User: The target is a GCN5-related N-acetyltransferase from Leptotrichia.

Target sequence: MKGIYSIFCEKEFIGIIQKIRKERDNIHIGRFLINPELTGRGLGKRALIEFINLIFQDEDVNSITLNVFDYNAGAKKLYEKVGFKVVNVTENPMKKYMMIMKKGEK

Starting nanobody, numbered sequentially: QVQLVESGGGLVQSGDSLRLSCTASGRDFSDYSMGWYRQAPGKRRELVADIFKDGITIYADSVKGRFTISRDNTKDTVYLQMNSLKPEDTAVYYCNALRISTAKRYWGKGTQVTVSS

Modelled complex:
Amino acid sequence: MKGIYSIFCEKEFIGIIQKIRKERDNIHIGRFLINPELTGRGLGKRALIEFINLIFQDEDVNSITLNVFDYNAGAKKLYEKVGFKVVNVTENPMKKYMMIMKKGEK
Amino acid sequence: QVQLVESGGGLVQSGDSLRLSCTASGRDFSDYSMGWYRQAPGKRRELVADIFKDGITIYADSVKGRFTISRDNTKDTVYLQMNSLKPEDTAVYYCNALRISTAKRYWGKGTQVTVSS
């Protein structure tokens, strides 16, 4: 599967993150899955912040988008803390938020 | 300022191993995240592996299990051990340093890796 990256902490697999180029200037994070037994250590937040910074090293990229379902409030809260903002909500079949982070904005 | 010098590239056969090294000059190496990117002709530069200053590592799925990134802060050096090389691994490999606190980034000049079938 293209754009999948595996994340390790001291050789232990902790999750994956997916980078999808939707436009020349936009990268969409598709999958971001962290082992739930490890979430209390802040590893997901650290990995996400680093990956966002790696994405923005590409001078063409001006924004990052992602989707999060309403039932995943923990992930939505994390995305808001790192600087994503909701820009669209769809309700069918389940409530889903589209969120964006623009380069140079928090 | 940080300058990055890569070494260890070359021409090898499918199934061979190579170890890339990247030595940084400048200050505060241990405060940087270090990475390896690659660019094949006609393709965008892509992240291969990255190692955070705190030891978290990230690998592209295409190299997971075959490549290992590591760092030695006493030698200001990051390594990429590349095992089970395939022709699709052929590219120029670039070292990258990123200091998140300042958003400063630096690139090496690259080292060619060519894997023949």
């Amino acid at each position: 599967m293209k754009g999948i990256y595996s994340i390790f902490c001291e050789k232990e697999f902790i999750g994956i993150i997916q980078k999808i180029r939707k436009e020349r200037d936009n990268i969409h994070i598709g999958r971001f899955l962290i082992n739930p037994e490890l979430t209390g250590r802040g590893l997901g937040k650290r990995a996400l912040i680093e990956f966002i910074n790696l994405i923005f090293q590409d001078e063409d990229v001006n924004s990052i988008t992602l989707n999060v379902f309403d039932y995943n409030a923990g992930a939505k809260k994390l995305y808001e803390k790192v600087g994503f903002k909701v820009v669209n909500v769809t309700e069918n079949p389940m409530k889903k938020y589209m969120m964006i982070m623009k380069k140079g904005e928090k | 300022q940080v300058q990055l010098v890569e070494s260890g590239g070359g021409l090898v056969q499918s199934g061979d191993s190579l170890r890339l090294s990247c030595t940084a000059s400048g200050r505060d190496f241990s405060d940087y995240s270090m990475g390896w990117y690659r660019q094949a002709p006609g393709k965008r530069r892509e992240l291969v592996a990255d190692i955070f200053k705190d030891g978290i590592t990230i690998y592209a799925d295409s190299v997971k299990g075959r490549f290992t990134i590591s760092r030695d802060n006493t030698k200001d050096t990051v390594y990429l051990q590349m095992n089970s090389l395939k022709p699709e691994d052929t590219a120029v490999y670039y070292c990258n340093a990123l200091r998140i606190s300042t958003a400063k980034r630096y690139w090496g000049k690259g080292t060619q890796v060519t894997v023949s079938s």

All structures and outcomes here are model predictions, untested by experiment.

In the first trial, does the Gly55→Ala + Tyr59→Ile + Ile100→Tyr variant hold on to the target more tightly?

Expert: Seemingly not; its predicted grip stays similar, so the starting design remains the incumbent, or best so far. In CDR2, Ala55 gains a backbone hydrogen bond to target Glu10, while Ile59 keeps tyrosine's backbone bond to target Ser6 and its packing on Phe8. In CDR3, Tyr100 still meets target Glu50 but loses Asn53. Gains and losses may cancel.

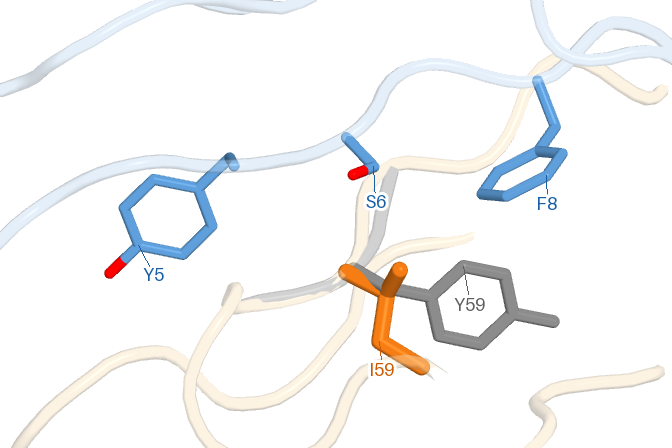
Tyr59→Ile beside target Tyr5, Ser6 and Phe8, with the old side chain gray, the new one orange and target residues blue. Throughout, dashed lines are the polar contacts of just the one model drawn; the text counts only contacts that most of the models share.

User: Might Ile56→Asn + Ile100→Val + Ser101→Lys be expected to bind more poorly?

Expert: Yes, far poorer binding is expected, and the variant cannot be placed reliably on the target. In the incumbent, CDR2's Ile56 rests on target Cys9, Ile100 rests on target Glu50 and Asn53, and Ser101 has no lasting contact. Making one isoleucine polar and shortening the other could cost packing, but the effects cannot be separated.

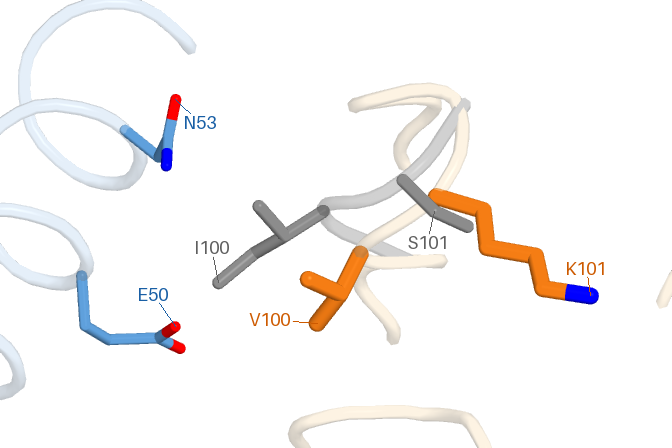
Ile100→Val and Ser101→Lys, laid onto the incumbent's pose, near target Glu50 and Asn53.

User: What's the verdict on Asp54→Ser?

Expert: Favourable: predicted binding improves, and this becomes the incumbent. The CDR2 aspartate formed a salt bridge with target Arg46, whereas serine only grazes target Glu50. Binder Ser33 loses its hydrogen bond to that glutamate, Phe52 shifts from target Ala47 to Leu54, and Ile58 gains target Phe51. Binder Asp50 also no longer sits close to the target's Glu50. Less acid near that glutamate and better hydrophobic packing plausibly outweigh the lost bonds.

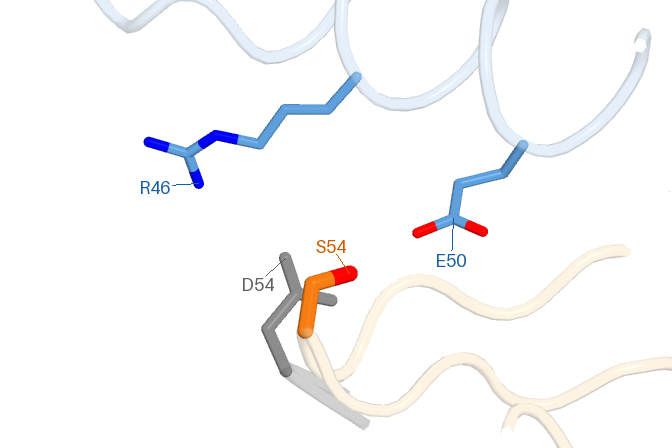
Asp54→Ser with target Arg46 and Glu50.

User: In what direction, if any, would Ser54→Ile + Gly55→Arg + Ile56→Asp move binding?

Expert: Sharply downward, by prediction, with no dependable binding arrangement. In the incumbent, Ser54 and Gly55 only brush the target, while Ile56 now lies against Arg46 and Ala47 on a target helix. Bulk at the first two positions might crowd the loop, and aspartate is a poor substitute for a packed hydrocarbon side chain. Any of these could contribute.

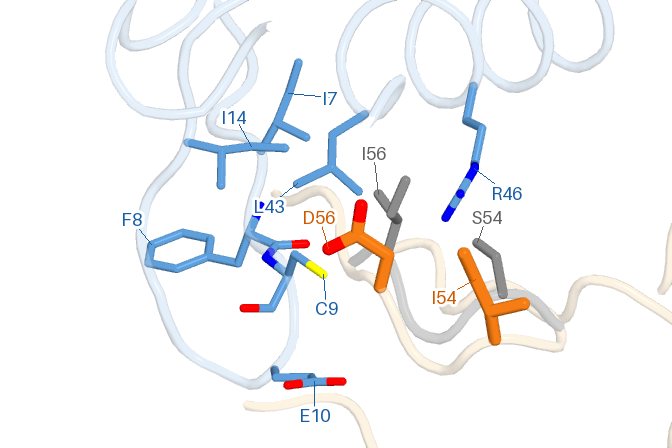
Ile56→Asp and Ser54→Ile, laid onto the incumbent's pose, near target Cys9, Leu43 and Arg46.

User: Does Thr57→Ser + Tyr59→Trp + Ile100→Met hold on more tightly?

Expert: Seemingly not; the modelled grip is much the same, and the incumbent stays. Binder Ser57 and Trp59 keep the backbone hydrogen bonds to Phe8 and Ser6 on the target's strand, and Trp59 still covers Phe8. Met100 takes over isoleucine's contacts with target Glu50 and Asn53. Pairing through the backbone probably explains some of this tolerance for different side chains.

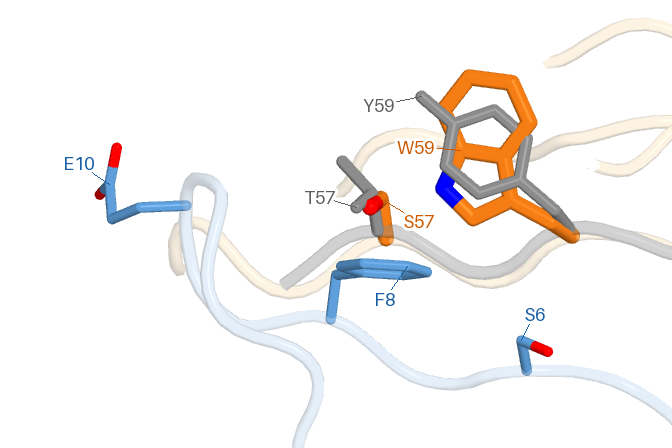
Tyr59→Trp and Thr57→Ser with target Ser6, Phe8 and Glu10.

User: Might Ser33→Glu + Phe52→Glu + Tyr59→Gly be expected to bind more poorly?

Expert: Yes, much poorer binding is expected, and where this variant would sit is uncertain. CDR1's Ser33 had no stable contact, but CDR2's Phe52 lay on target Glu50 and Leu54, and Tyr59 on target Phe8. The new glutamates could repel the target's Glu50, while glycine removes a packing side chain and may loosen the paired strand. No single cause is isolated.

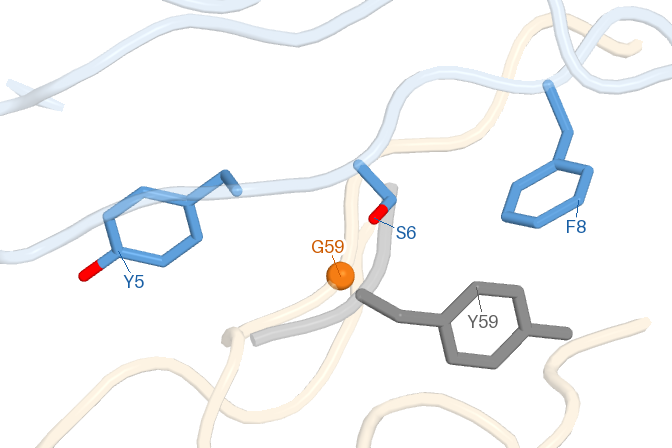
Tyr59→Gly with target Tyr5, Ser6 and Phe8.

User: What's the verdict on Asp50→Arg + Ile56→Val + Asn96→Phe?

Expert: Unfavourable, with far weaker predicted binding. In CDR2, Arg50 keeps aspartate's contact with target Leu54 and adds a hydrogen bond to target Gln57, but Val56 retains only target Arg46, losing Ala47. In CDR3, Phe96 leans on Gln57 without asparagine's hydrogen bond, and framework Tyr37 loses its bond to Gln57 too. Either the thinner packing or the disturbed polar network could matter.

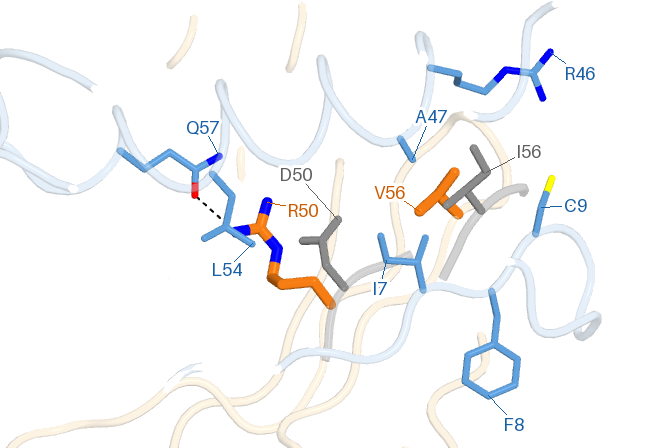
Ile56→Val and Asp50→Arg with target Arg46, Ala47, Leu54 and Gln57.

User: Which way, if any, would Ser33→Asn + Thr57→Met + Leu98→Lys move binding?

Expert: Downward, the predictions say. Asn33, like serine, stays out of steady contact, and Met57 keeps its backbone bond while adding packing on target Phe8 and Glu10. CDR3's Lys98 still meets target Gln57 but trades Asn53 for Leu54, bringing a charged residue against a hydrophobic one. Binder Asn96 loses its bond to Gln57, and Ile58 loses target Ile7. These costs may exceed what methionine adds.

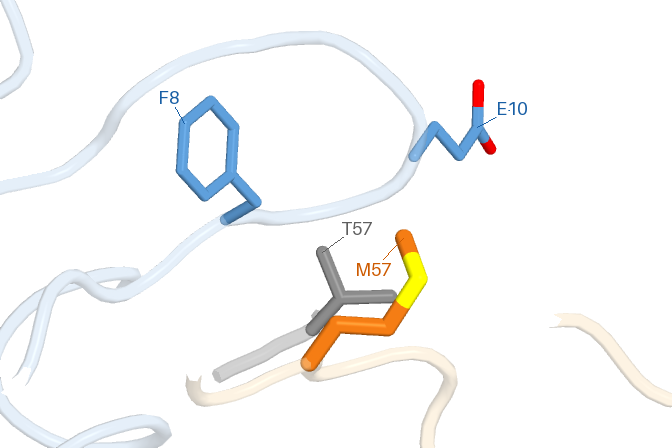
Thr57→Met with target Phe8 and Glu10.

User: Does the Asp50→Glu variant hold on more tightly?

Expert: Seemingly not; its predicted grip stays similar, and it is not kept. The longer acid rests on target Leu54 as aspartate did. Binder Tyr37 and Asn96 both lose their hydrogen bonds to target Gln57, which suggests those bonds are not essential.

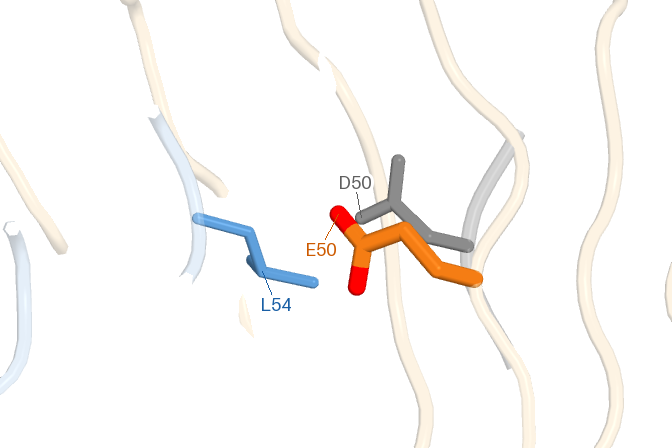
Binder Asp50→Glu with target Leu54.

User: Might Gly55→Tyr + Tyr59→Arg + Arg105→Leu be expected to bind more poorly?

Expert: Yes, a large drop is expected. Tyr55 gains a backbone bond to target Glu10, and Arg59 keeps tyrosine's contacts with target Ser6 and Phe8. CDR3's Leu105 still touches target Gln57 but gives up arginine's hydrogen bond to its backbone and the salt bridge with target Glu59. Binder Lys64 and Ile100 also lose some packing. The contacts do not reveal which mutation matters most.

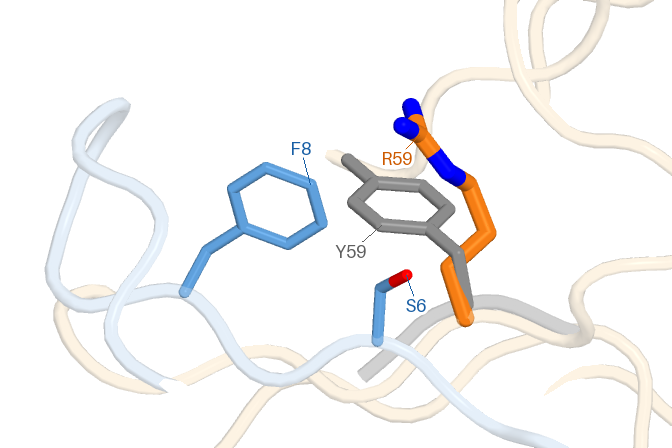
Tyr59→Arg with target Ser6 and Phe8.

User: What's the verdict on Ile56→Val alone?

Expert: Unfavourable, with much weaker binding predicted. Isoleucine packed against target Arg46 and Ala47, while valine, one carbon smaller, merely skims target Ile7 and Phe8. This position apparently needs enough reach to meet the helix. The same mutation could account for the drop with Asp50→Arg + Ile56→Val + Asn96→Phe, so that trial says little against its other two mutations.

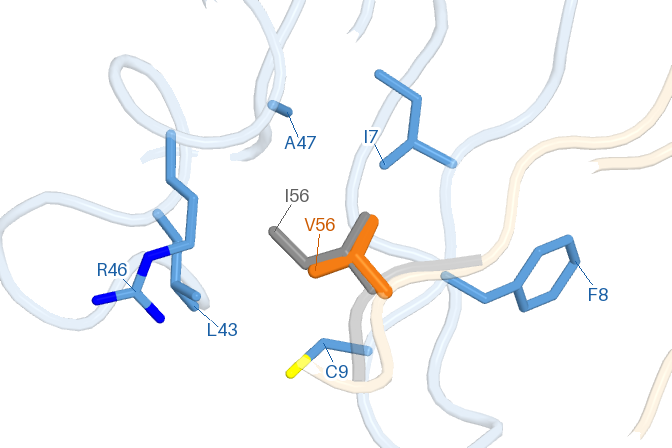
Ile56→Val with target Ile7, Phe8, Arg46 and Ala47.

User: In what direction, if any, would Ile58→Tyr + Tyr59→Leu + Arg105→His move binding?

Expert: Steeply downward in the model, which finds no convincing placement. CDR2's Ile58 sat among target Tyr5, Ile7 and Phe51, a hydrophobic patch where tyrosine may be too large. Leucine could preserve position 59's backbone bond, while histidine is unlikely to replace Arg105's salt bridge with target Glu59. Crowding at binder position 58 is plausible but unproven.

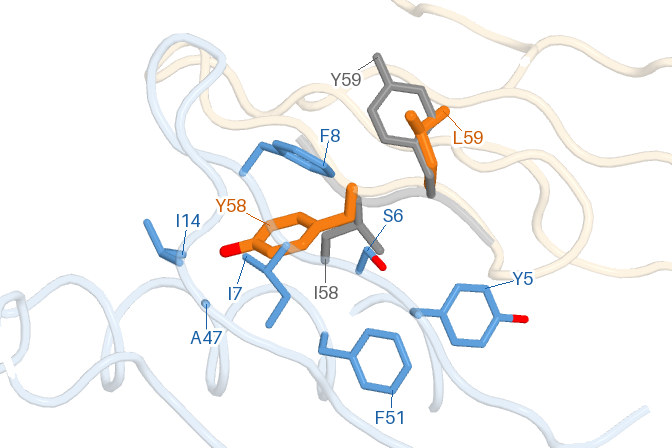
Ile58→Tyr and Tyr59→Leu, laid onto the incumbent's pose, near target Tyr5, Ile7, Phe8 and Phe51.

User: Does Asp28→Thr + Ile56→Asn + Ile100→Val hold on more tightly?

Expert: Seemingly not; its predicted grip loosens greatly, and its position on the target is unresolved. CDR1's Asp28 had no regular contact, whereas both isoleucines packed on the target helix. The same two isoleucine mutations appeared in the second trial, with the same result. Given the sensitivity of binder position 56, the smaller, polar asparagine is the leading suspect.

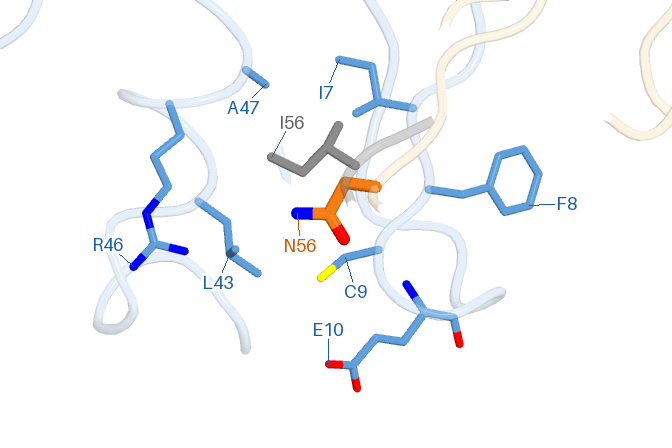
Ile56→Asn, laid onto the incumbent's pose, near target Cys9, Arg46 and Ala47.

User: Might Thr102→Ser be expected to bind more poorly?

Expert: No; predicted binding is similar, and the incumbent stands. Neither side chain at this CDR3 position engages the target consistently, so the missing methyl group probably goes unnoticed.

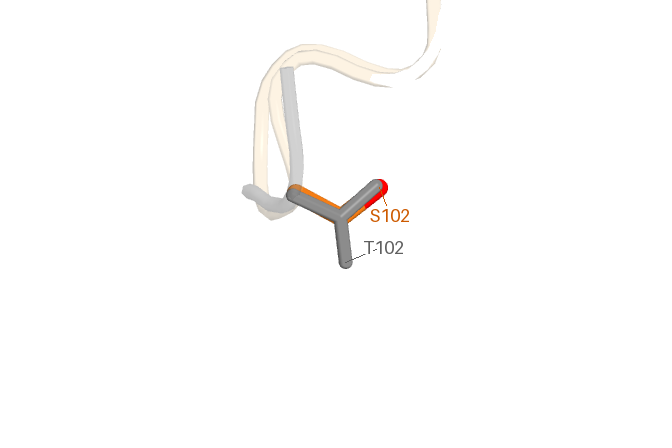
Thr102→Ser, with no target residue close enough to draw.

User: What's the verdict on Asp28→Thr + Arg99→Asn + Arg105→Ala?

Expert: Favourable: predicted binding improves, and all three mutations pass into the new incumbent. Binder positions 28 and 99 have no steady contact before or after. Ala105 still touches target Gln57 but lacks arginine's hydrogen bond to that backbone and its salt bridge with target Glu59. The contacts do not explain the gain, and no one mutation can be credited, though the salt bridge appears dispensable.

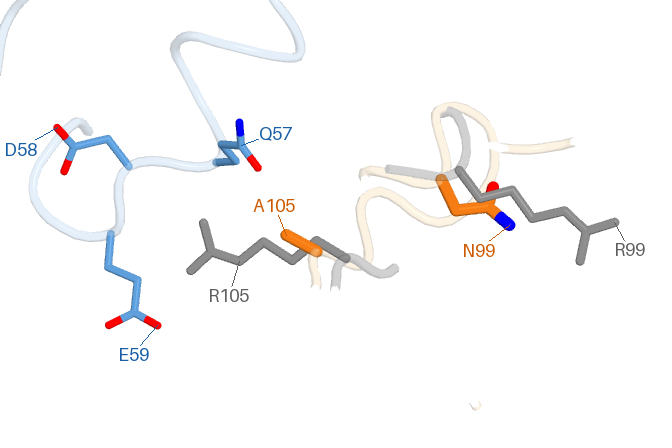
Arg105→Ala and Arg99→Asn with target Gln57, Asp58 and Glu59.

User: Which way, if any, would Ile56→Leu move binding?

Expert: In neither direction; predicted binding stays about level, so Ile56 remains. Leucine keeps the packing on target Arg46 and Ala47 and adds Cys9. Set beside valine, this suggests that hydrophobic size and reach matter more here than where the side chain branches.

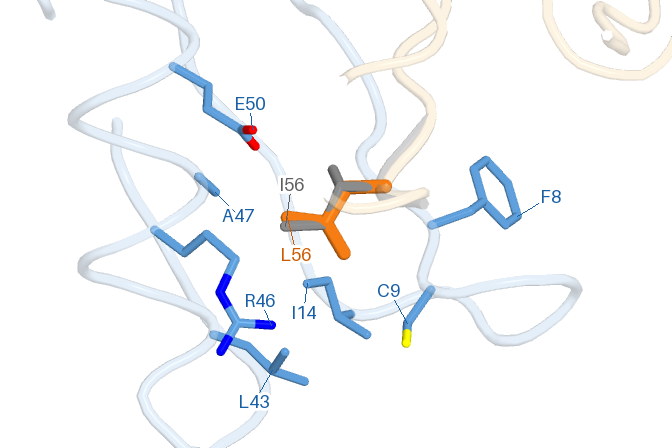
Ile56→Leu with target Cys9, Arg46 and Ala47.

User: Does the Ile58→Val variant hold on more tightly?

Expert: Seemingly not; its computed grip stays similar, and the incumbent is unchanged. Valine keeps target Ile7 but no longer reaches Tyr5 or Phe51. The shortening that is so costly at binder position 56 is tolerated here, so those two aromatic contacts may contribute little.

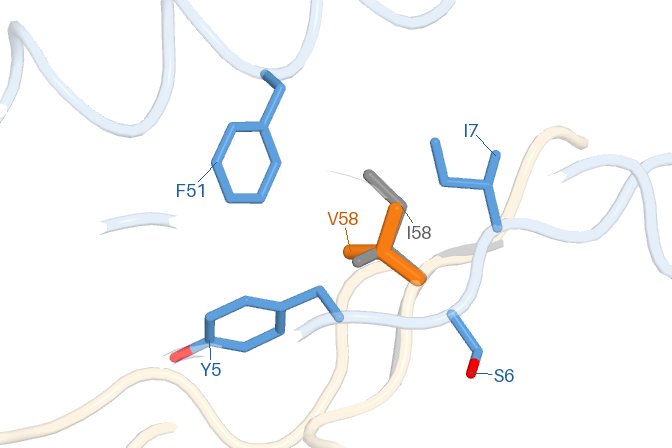
Ile58→Val with target Tyr5, Ile7 and Phe51.

User: Might Phe52→Leu be expected to bind more poorly?

Expert: No; binding is predicted to be similar, and Phe52 stays. Leucine keeps target Glu50 but loses Leu54. Binder Ser33 regains a hydrogen bond to that glutamate, while Ser54 loses the one it makes in the incumbent, and Ile56 slips off target Ala47. The interface seems able to settle around a smaller hydrophobic residue, with no need for the ring.

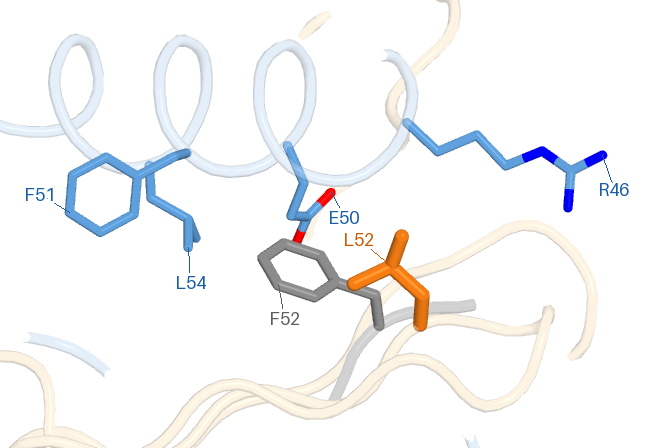
Phe52→Leu with target Glu50, Phe51 and Leu54.

User: What's the verdict on Ala103→Gly?

Expert: Neutral. Predicted binding is essentially unchanged, and the mutation is not kept. This CDR3 position has no sustained target contact with either residue. Framework Arg44 is no longer close to the like-charged target Arg24, with no evident benefit.

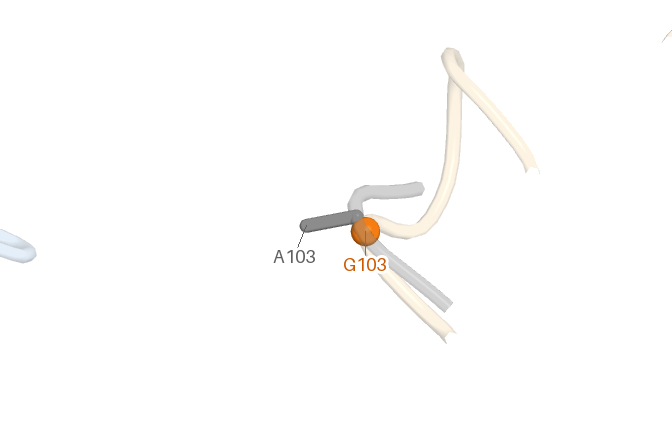
Ala103→Gly, with no target residue near enough to show.

User: Which design is best overall, and what does this target want from a binder?

Expert: The best carries Asp28→Thr + Asp54→Ser + Arg99→Asn + Arg105→Ala. It is predicted to bind far better than the start, with a confidently modelled interface.

Final sequence: QVQLVESGGGLVQSGDSLRLSCTASGRTFSDYSMGWYRQAPGKRRELVADIFKSGITIYADSVKGRFTISRDNTKDTVYLQMNSLKPEDTAVYYCNALNISTAKAYWGKGTQVTVSS

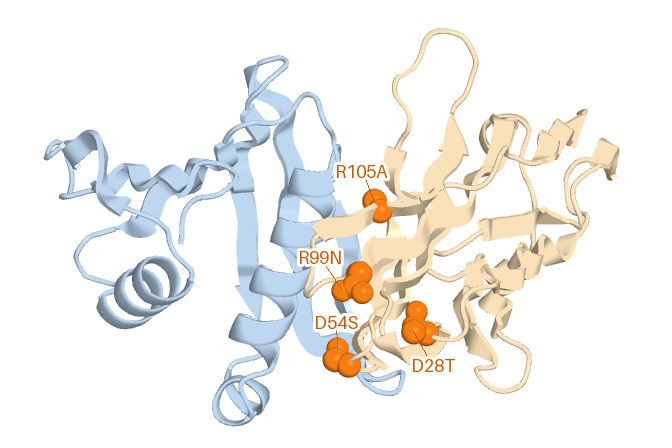
The final complex, with the target pale blue, the binder pale orange and the side chains that differ from the start as orange spheres.

The predictions favour a binder that pairs with the target's strand and packs against the neighbouring helix. Binder Thr57, Tyr59 and Asp61 make backbone hydrogen bonds to target Phe8, Ser6 and Ile4. Serine at 57 and isoleucine or tryptophan at 59 appear tolerated, though only in combined mutations.

The clearest preference is at binder position 56, for isoleucine or leucine reaching target Arg46 and Ala47. Hydrophobic side chains also suit position 58, with isoleucine or valine on target Ile7, and position 52, with phenylalanine or leucine against the helix. At 54, neutral serine is favoured over aspartate, and in the final design it hydrogen-bonds to target Glu50. Binder Tyr37, Asn96, Leu98 and Ala105 surround target Gln57, and framework Arg44 forms a salt bridge with target Asp60, though the trials establish no individual need for these contacts.

Above all, the predictions argue against shortening binder position 56. Less certainly, because the mutations came in groups, they disfavour polar residues there, a large ring at 58, glycine at 59, lysine at 98 and added acid near target Glu50. Salt bridges need not be preserved for their own sake, since both predicted improvements give one up.